The starting design was a nanobody modelled against a Radical SAM protein from Bacillales, with all three CDRs and part of its framework resting on the target.

Target sequence: MEKVYFIPDDRLGIQIPMLEREWEEFSESERSFILEQWENIRGSIPTRIQAFERCIVQKQNELYDESDFERSCDLNWEIAALASCINDLQLWYRLNQEVDDRPHT

Starting nanobody: QVQLVESGGALVQPGGSLRLSCAASGFTGNDYVVRWYRQAPGKEREWVAAIDVKYNYKTYEDSVKGRFTISRDDARNTVYLQMNSLKPEDTAVYYCAAVGALEILAPLLGKGYTHWGQGTQVTVSS

A model of the two together, with the target as the first chain:
């Protein structure tokens, strides 16, 4: 049986977890595979963020010199969309940190 | 705050069709996964299908592939399970369950983030 644990997010440029069933229903070997693959994907997130940050800087430079109101509005919207991608990547990257910071009981 | 309400369970003949609904409320946005489970009398609960709502990504347990279809109505925040070619072994209480995408790995802390509905009875009998 072929199983899928991750799906591509084309907007973010990474694969994200898609777990079809409750965590406890996976075998120990499946859980280990999922966690290893997620750590590999998570390790690529800082590079993706840097790429988005470079795009934002480029558009900010264009905005600085832009005199057309409609074009300036478009650039602002594009910057906001890229910032949203960075925010989402940061949430994914810090998932284990939030889990690690929670009380253990 | 998050609530799930299943509906659509009924008595149907073998070979018949039925559509179950899972109405979700209390989620912010569309970044969650909905799963359907079923439990027959005297058996453990088993997974049937799942949909990642944001990406419209669908998966099915092998015994229902080609017979069941999971889908979402964007306007009503409702997930459906269309069940065709029903068999007596499909008889069960069907539950929907939902979890936010960023919480899908949270069970590592031993915390339950999955929200469950009350269940709806499906009976396939001649």
């Amino acid at each position: 049986m072929e199983k899928v644990y991750f799906i591509p997010d084309d907007r973010l440029g990474i694969q994200i977890p898609m777990l079809e069933r409750e965590w406890e229903e996976f075998s120990e070997s499946e859980r280990s595979f999922i966690l290893e693959q997620w750590e590999n994907i998570r390790g690529s997130i800082p590079t993706r963020i840097q790429a988005f940050e470079r795009c934002i800087v480029q558009k900010q430079n264009e905005l600085y010199d832009e005199s057309d109101f409609e074009r300036s509005c478009d650039l602002n919207w594009e910057i906001a969309a890229l910032a949203s991608c960075i925010n989402d990547l940061q949430l994914w990257y810090r998932l284990n940190q939030e889990v690690d910071d929670r009380p253990h009981t | 705050q998050v609530q799930l309400v299943e509906s659509g369970g009924a008595l149907v003949q073998p070979g018949g069709s039925l559509r179950l609904s899972c109405a979700a409320s209390g989620f912010t946005g569309n970044d969650y996964v909905v799963r359907w489970y079923r439990q027959a009398p005297g058996k453990e609960r088993e997974w049937v299908a799942a949909i990642d709502v944001k990406y419209n990504y669908k998966t099915y347990e092998d015994s229902v592939k080609g017979r069941f279809t999971i889908s979402r109505d964007d306007a009503r925040n409702t997930v459906y399970l269309q069940m065709n070619s029903l068999k007596p072994e499909d008889t069960a209480v069907y539950y929907c369950a939902a979890v936010g995408a960023l919480e899908i790995l949270a069970p590592l802390l031993g915390k339950g983030y999955t929200h469950w509905g009350q269940g709806t009875q499906v009976t396939v009998s001649s």

Residues are numbered sequentially along each chain, not by an antibody scheme. The binder's Arg35, Tyr37, Trp47 and Thr114 gathered around a target loop running from Met18 to Glu22. CDR2 lay against the target's strand residues Ile7, Asp9 and Ile16, while CDR3 reached hydrophobic residues on its helices, including Trp23, Leu35 and Trp92. All structures and outcomes here came from computational prediction, and none was measured in an experiment.

The first mutant carried L102V in CDR3, where the leucine had rested against the target's Leu91 and Trp92. Predicted affinity was lower, and the starting design remained the current lead. The mutant could not be placed reliably, so its contacts were unknown. Valine is shorter and branches closer to the backbone, and it may have fallen short of this helical patch.

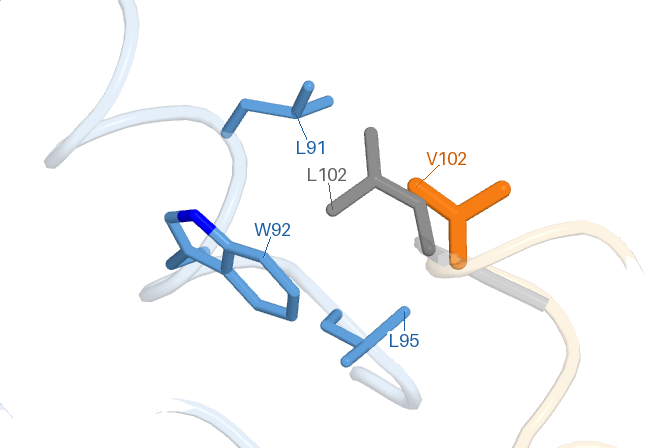
L102V beside target Leu91, Trp92 and Leu95, with the old side chain in gray, the new one in orange and target residues in blue. The close-ups each come from a single predicted structure, whose polar contacts are dashed; the text goes by what most predictions agree on, which may be fewer bonds.

T114K replaced a CDR3 threonine that lay against the target's Glu22 and hydrogen-bonded to it. The swap gave far lower predicted affinity, and no dependable binding arrangement emerged. Although lysine complements glutamate in charge, its long, flexible chain was probably a poor substitute for a hydroxyl held close to the backbone.

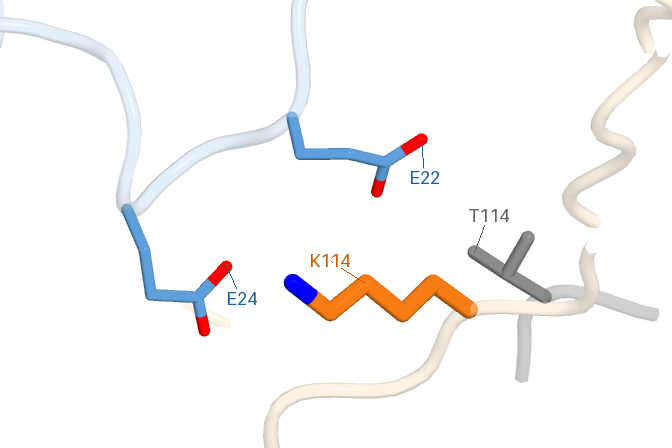
T114K with target Glu22 and Glu24.

In CDR1, R35N changed an arginine that formed a salt bridge with the target's Glu22, touched Glu20 and Arg21, and hydrogen-bonded to the backbone of Leu19, Glu20 and Arg21. Predicted affinity came out far lower. The mutant's position on the target was uncertain, but asparagine presumably lacked both the reach and the charge to hold this loop as arginine had.

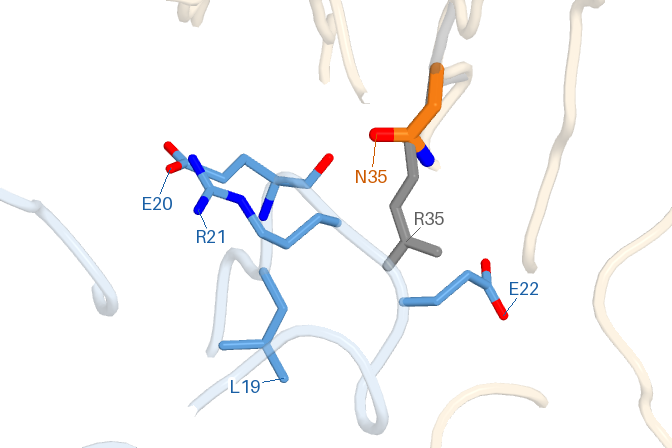
R35N, laid onto the earlier design's pose, with target Leu19 through Glu22.

The swap I104Q put a polar side chain in CDR3 where isoleucine had contacted the target's Pro17, Met18 and Leu19. Predicted affinity was higher, and this mutant became the current lead. Gln104 still lay against Pro17 and Leu19 and now hydrogen-bonded to the backbone of both. Elsewhere, the binder's Val33 took over from Asp52 in touching target Met18, and binder Tyr57 lost target Val4. An amide can both donate and accept hydrogen bonds, which may have suited the exposed backbone here, though the surrounding adjustments could also have contributed.

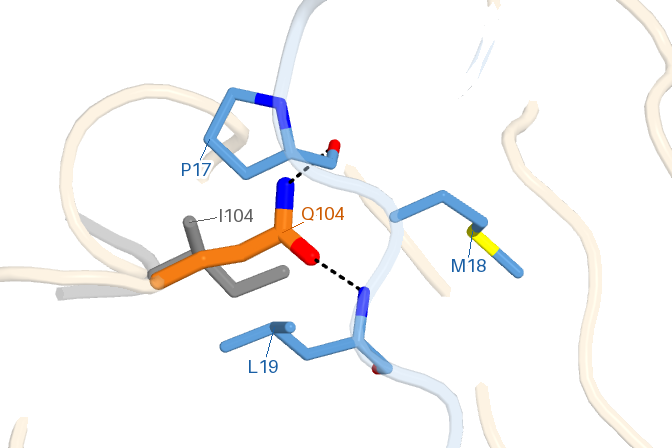
I104Q with target Pro17, Met18 and Leu19.

R35Y exchanged the arginine that engaged the target's loop backbone and Glu22 for an aromatic residue. This mutant fell far below the current lead in predicted affinity and yielded no trustworthy pose. Tyrosine offered bulk and a hydroxyl, but these apparently could not replace a positive group able to donate several hydrogen bonds at once.

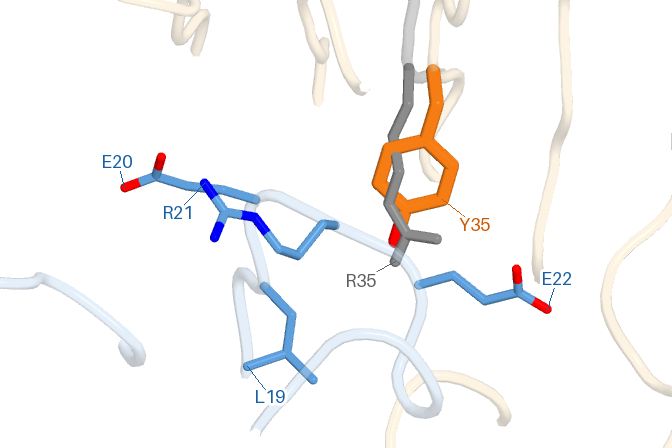
R35Y with target Leu19, Glu20, Arg21 and Glu22.

In CDR2, Y55R replaced a tyrosine that hydrogen-bonded to the target's Asp9 and leaned on both Asp9 and Ile16. The result was higher predicted affinity, so the swap joined I104Q in the current lead. Arg55 formed a salt bridge with Asp9 and lay along Ile7, Asp9 and Ile16. Arginine probably suited this mixed surface because its tip paired with the acid while its aliphatic stem covered the isoleucines. The gain came despite losses elsewhere, including the hydrogen bond from binder Arg35 to the backbone of target Arg21.

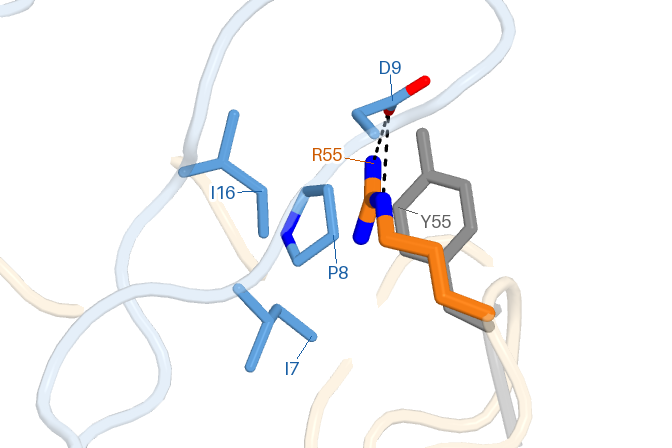
Y55R with target Ile7, Pro8, Asp9 and Ile16.

V33F enlarged a CDR1 valine that touched the target's Met18. Predicted affinity was far lower. Phe33 still met Met18, but the binder's Arg35 lost its backbone hydrogen bond to target Glu20 and its contact with Arg21, and binder Tyr37 lost its bond to the backbone of target Glu22. The ring found no additional partner and may have crowded the approach to the loop.

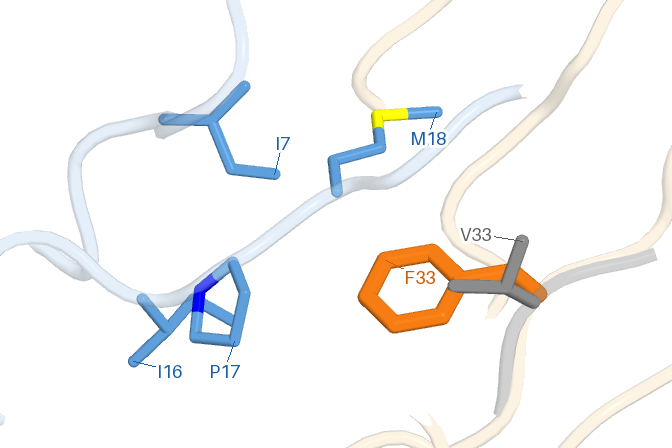
V33F with target Ile7, Ile16, Pro17 and Met18.

L108A shortened a CDR3 leucine that, in the current lead, contacted the target's Leu35. Predicted affinity moved higher, and the swap was carried forward with I104Q and Y55R. Ala108 touched both Trp23 and Leu35 on the target. The binder's Tyr37 and Ala50 regained contact with target Glu25 and Glu20, respectively, although binder Arg35 lost its bond to the Glu20 backbone. A methyl group plausibly let CDR3 settle more comfortably against the helices.

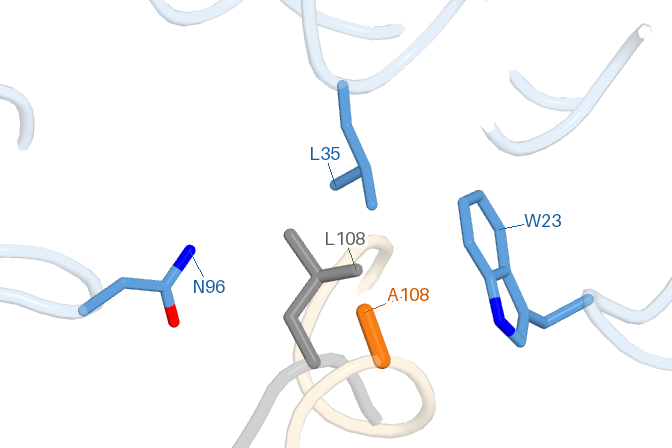
L108A with target Trp23, Leu35 and Asn96.

Q104I restored isoleucine in place of the glutamine that hydrogen-bonded to the backbone of the target's Pro17 and Leu19. Predicted affinity was about the same, and the current lead kept Gln104. Isoleucine touched both residues without those bonds, while the binder's Arg35 recovered bonds to the backbone of target Glu20 and Arg21. That compensation may explain the tie, and it suggested that glutamine's earlier advantage depended on the rest of the binder.

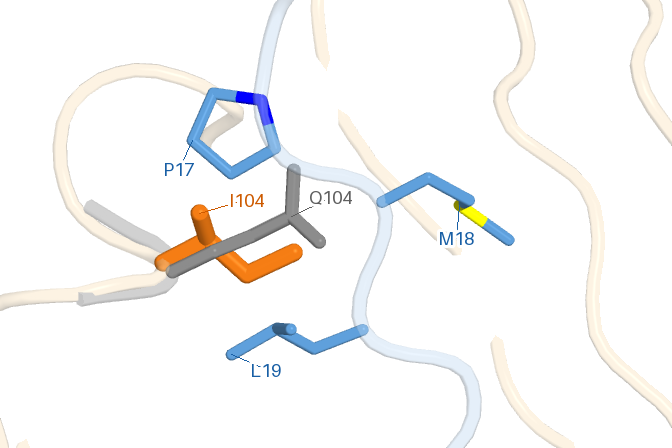
Q104I with target Pro17, Met18 and Leu19.

With T114W, a large indole replaced the threonine that hydrogen-bonded to the target's Glu22. The mutant had lower predicted affinity. Trp114 spread across target Glu20, Arg21 and Glu22 and bonded to Glu22 through its own backbone. However, the binder's Arg35 lost its salt bridge to Glu22, and binder Tyr37 came away from target Glu25. The broader contact apparently did not repay the polar interactions it displaced.

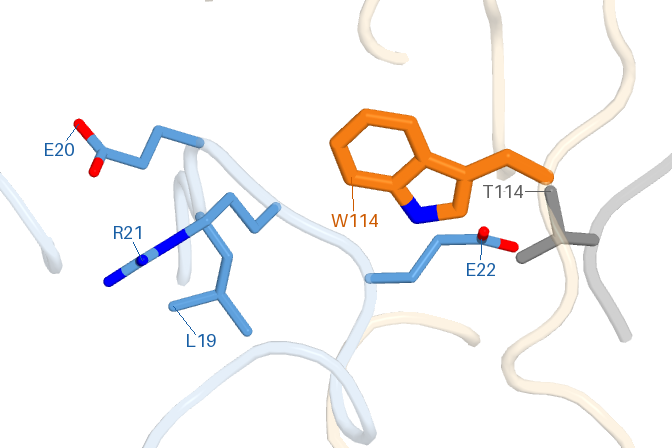
T114W with target Leu19, Glu20, Arg21 and Glu22.

A108I introduced a branched side chain where alanine sat against the target's Trp23 and Leu35. Predicted affinity was lower than for the current lead. Ile108 touched only Leu35, and the binder's Ala50 lost contact with target Glu20. This resembled the arrangement seen with leucine, suggesting that extra bulk here hindered a close fit.

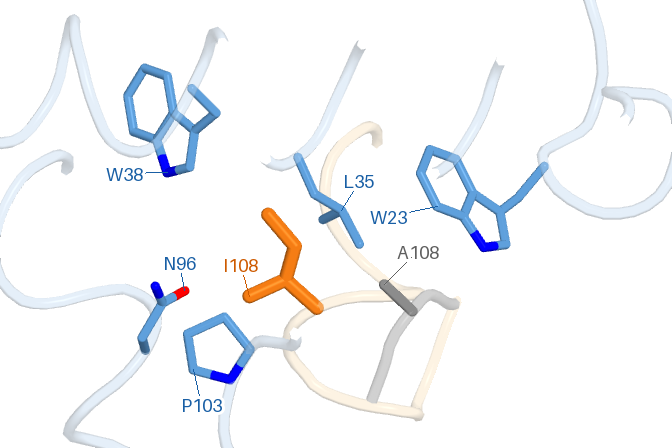
A108I with target Trp23, Leu35, Trp38, Asn96 and Pro103.

At the same position, A108W exchanged the methyl group facing the target's Trp23 and Leu35 for an aromatic ring system. Lower predicted affinity followed, and alanine stayed. Trp108 kept both partners and also reached target Asn96, so the contacts alone did not explain the result. Taken with leucine and isoleucine, it pointed to a preference for a small residue.

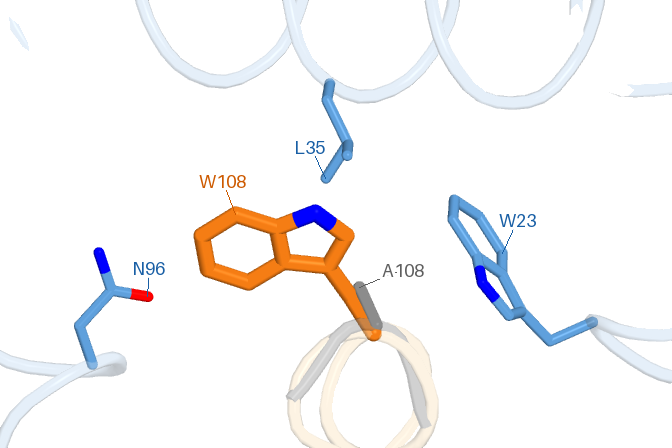
A108W with target Trp23, Leu35 and Asn96.

T59H altered a CDR2 threonine that touched the target's Glu20 and hydrogen-bonded to it. Predicted affinity was essentially unchanged, and Thr59 was retained. His59 made the same kinds of contact with Glu20, so the position seemed to tolerate a different shape when a hydrogen-bonding group remained.

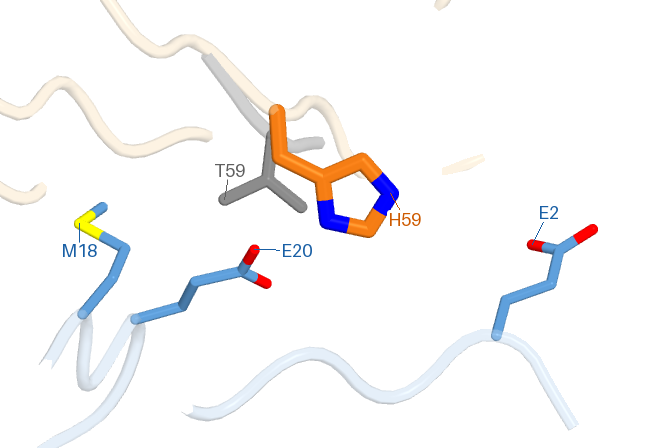
T59H with target Glu2, Met18 and Glu20.

R35N was then made in the current lead, where the arginine bonded to the target's backbone only at Leu19 but still touched Glu20 and Arg21 and paired with Glu22. Once again, predicted affinity was far lower, and the complex could not be modelled with confidence. Even with fewer backbone bonds, arginine's length and charge appeared to be central.

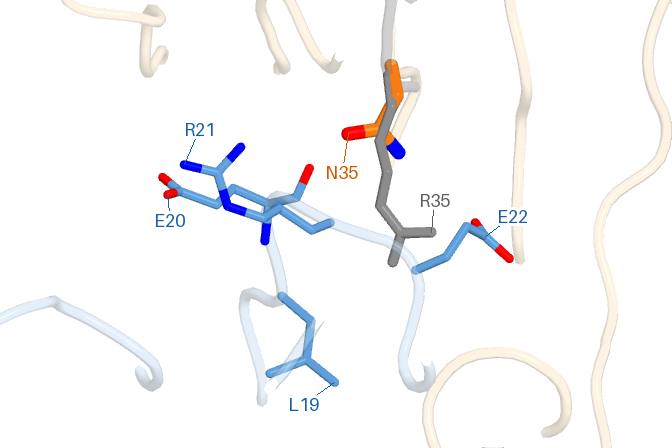
R35N, overlaid on the earlier design's pose, beside target Leu19 through Glu22.

In Y57L, leucine replaced a CDR2 tyrosine that lay across the target's Ile7 and Met18. Predicted affinity ended up lower. The nanobody shifted, and Leu57 contacted target Ile7, Asp9 and Ile16 but not Met18. Binder Lys54 gained a salt bridge with target Asp88, while binder Tyr37 traded its hydrogen bonds to target Glu22 and Glu25 for one to the Glu20 backbone. The tyrosine at position 57 may have helped set the binder's orientation by spanning strand and loop.

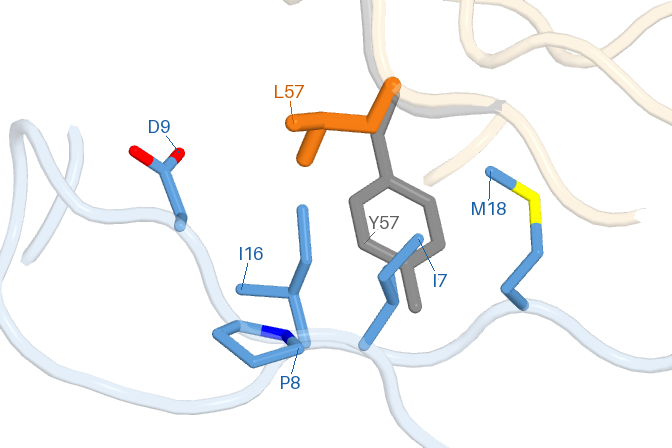
Y57L, with the old binder laid onto the new pose, near target Ile7, Pro8, Asp9, Ile16 and Met18.

R35Q substituted a neutral amide, longer than asparagine, for the arginine that spanned the target's loop from the Leu19 backbone to Glu22. Its predicted affinity was far lower. The binder moved, Gln35 found no consistent partner, and binder Tyr37 lost its hold on target Glu22 and Glu25. As with asparagine and tyrosine, the ability to hydrogen-bond seemed insufficient without arginine's charged tip.

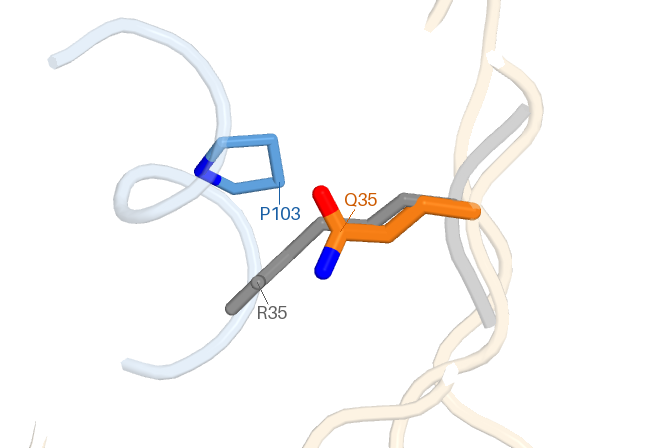
R35Q, with the old binder laid onto the new pose and target Pro103 shown.

T114F placed a phenyl ring where the threonine touched and hydrogen-bonded to the target's Glu22. Predicted affinity proved far lower. Phe114 lay against target Arg21 and Glu22 without a hydrogen bond. Although binder Trp116 gained one to Glu22, binder Arg35 lost its salt bridge to that residue and its contact with Arg21. Both aromatic swaps at this position thus cost the same salt bridge, probably because bulk disturbed the arrangement around Glu22.

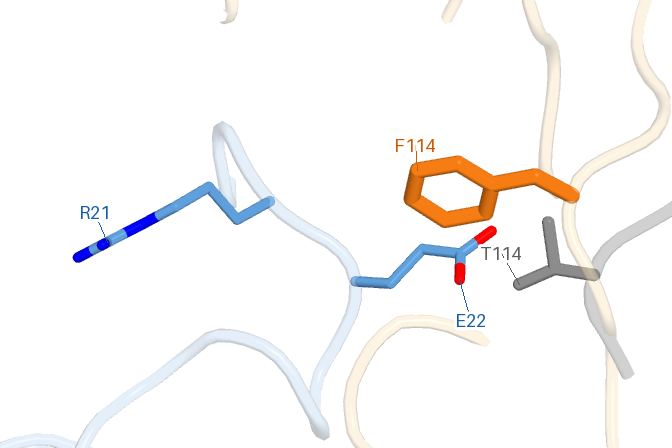
T114F with target Arg21 and Glu22.

V33F was repeated with Ala108 now in place and the valine still resting on the target's Met18. Here too, predicted affinity was far lower. Phe33 kept the Met18 contact, and the only loss was between binder Arg55 and target Ile7, which hardly accounted for so large a drop. The two results together suggested limited room for a ring at position 33.

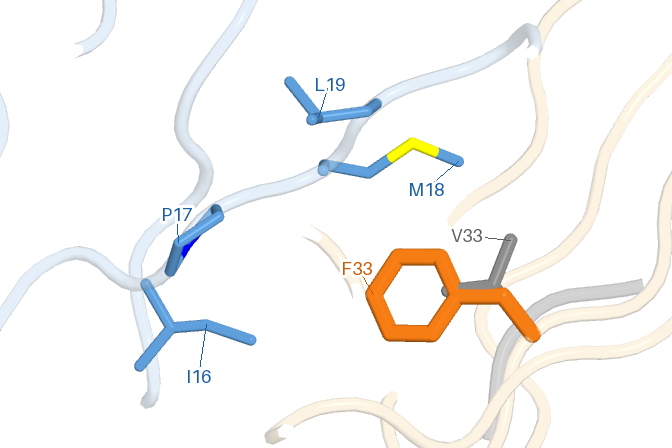
V33F with target Ile16, Pro17, Met18 and Leu19.

The best design overall was Y55R/I104Q/L108A. Its predicted affinity was far higher than that of the starting nanobody, and its interface was modelled with confidence.

Final nanobody: QVQLVESGGALVQPGGSLRLSCAASGFTGNDYVVRWYRQAPGKEREWVAAIDVKRNYKTYEDSVKGRFTISRDDARNTVYLQMNSLKPEDTAVYYCAAVGALEQLAPALGKGYTHWGQGTQVTVSS

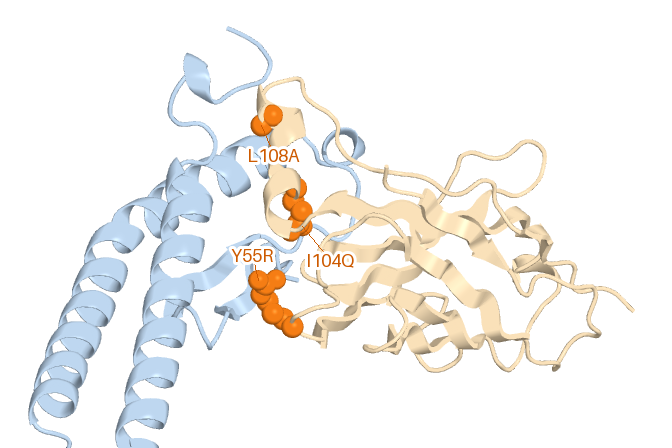
The whole final complex, with the target in pale blue, the binder in pale orange and the side chains of Y55R/I104Q/L108A as orange spheres.

Above all, the predictions favored a binder that held the target's Met18 to Glu22 loop through well-placed polar groups. That meant arginine at binder position 35, pairing with Glu22 and bonding to the loop backbone, and a compact threonine at 114, with framework Tyr37 and Trp47 adding backbone bonds. Along the target's strands, they favored arginine at 55 opposite Asp9 and tyrosine at 57 across Ile7 and Met18. Against its helices, they preferred leucine to valine at 102 and a small alanine at 108. There was more freedom at 59, where threonine and histidine were comparable, and at 104, where glutamine's edge over isoleucine disappeared in the later background. The changes to avoid were replacing Arg35, shortening Leu102, removing the ring of Tyr57, and adding bulk at 33, 108 or 114, where even a side chain that touched more of the target gave lower predicted affinity.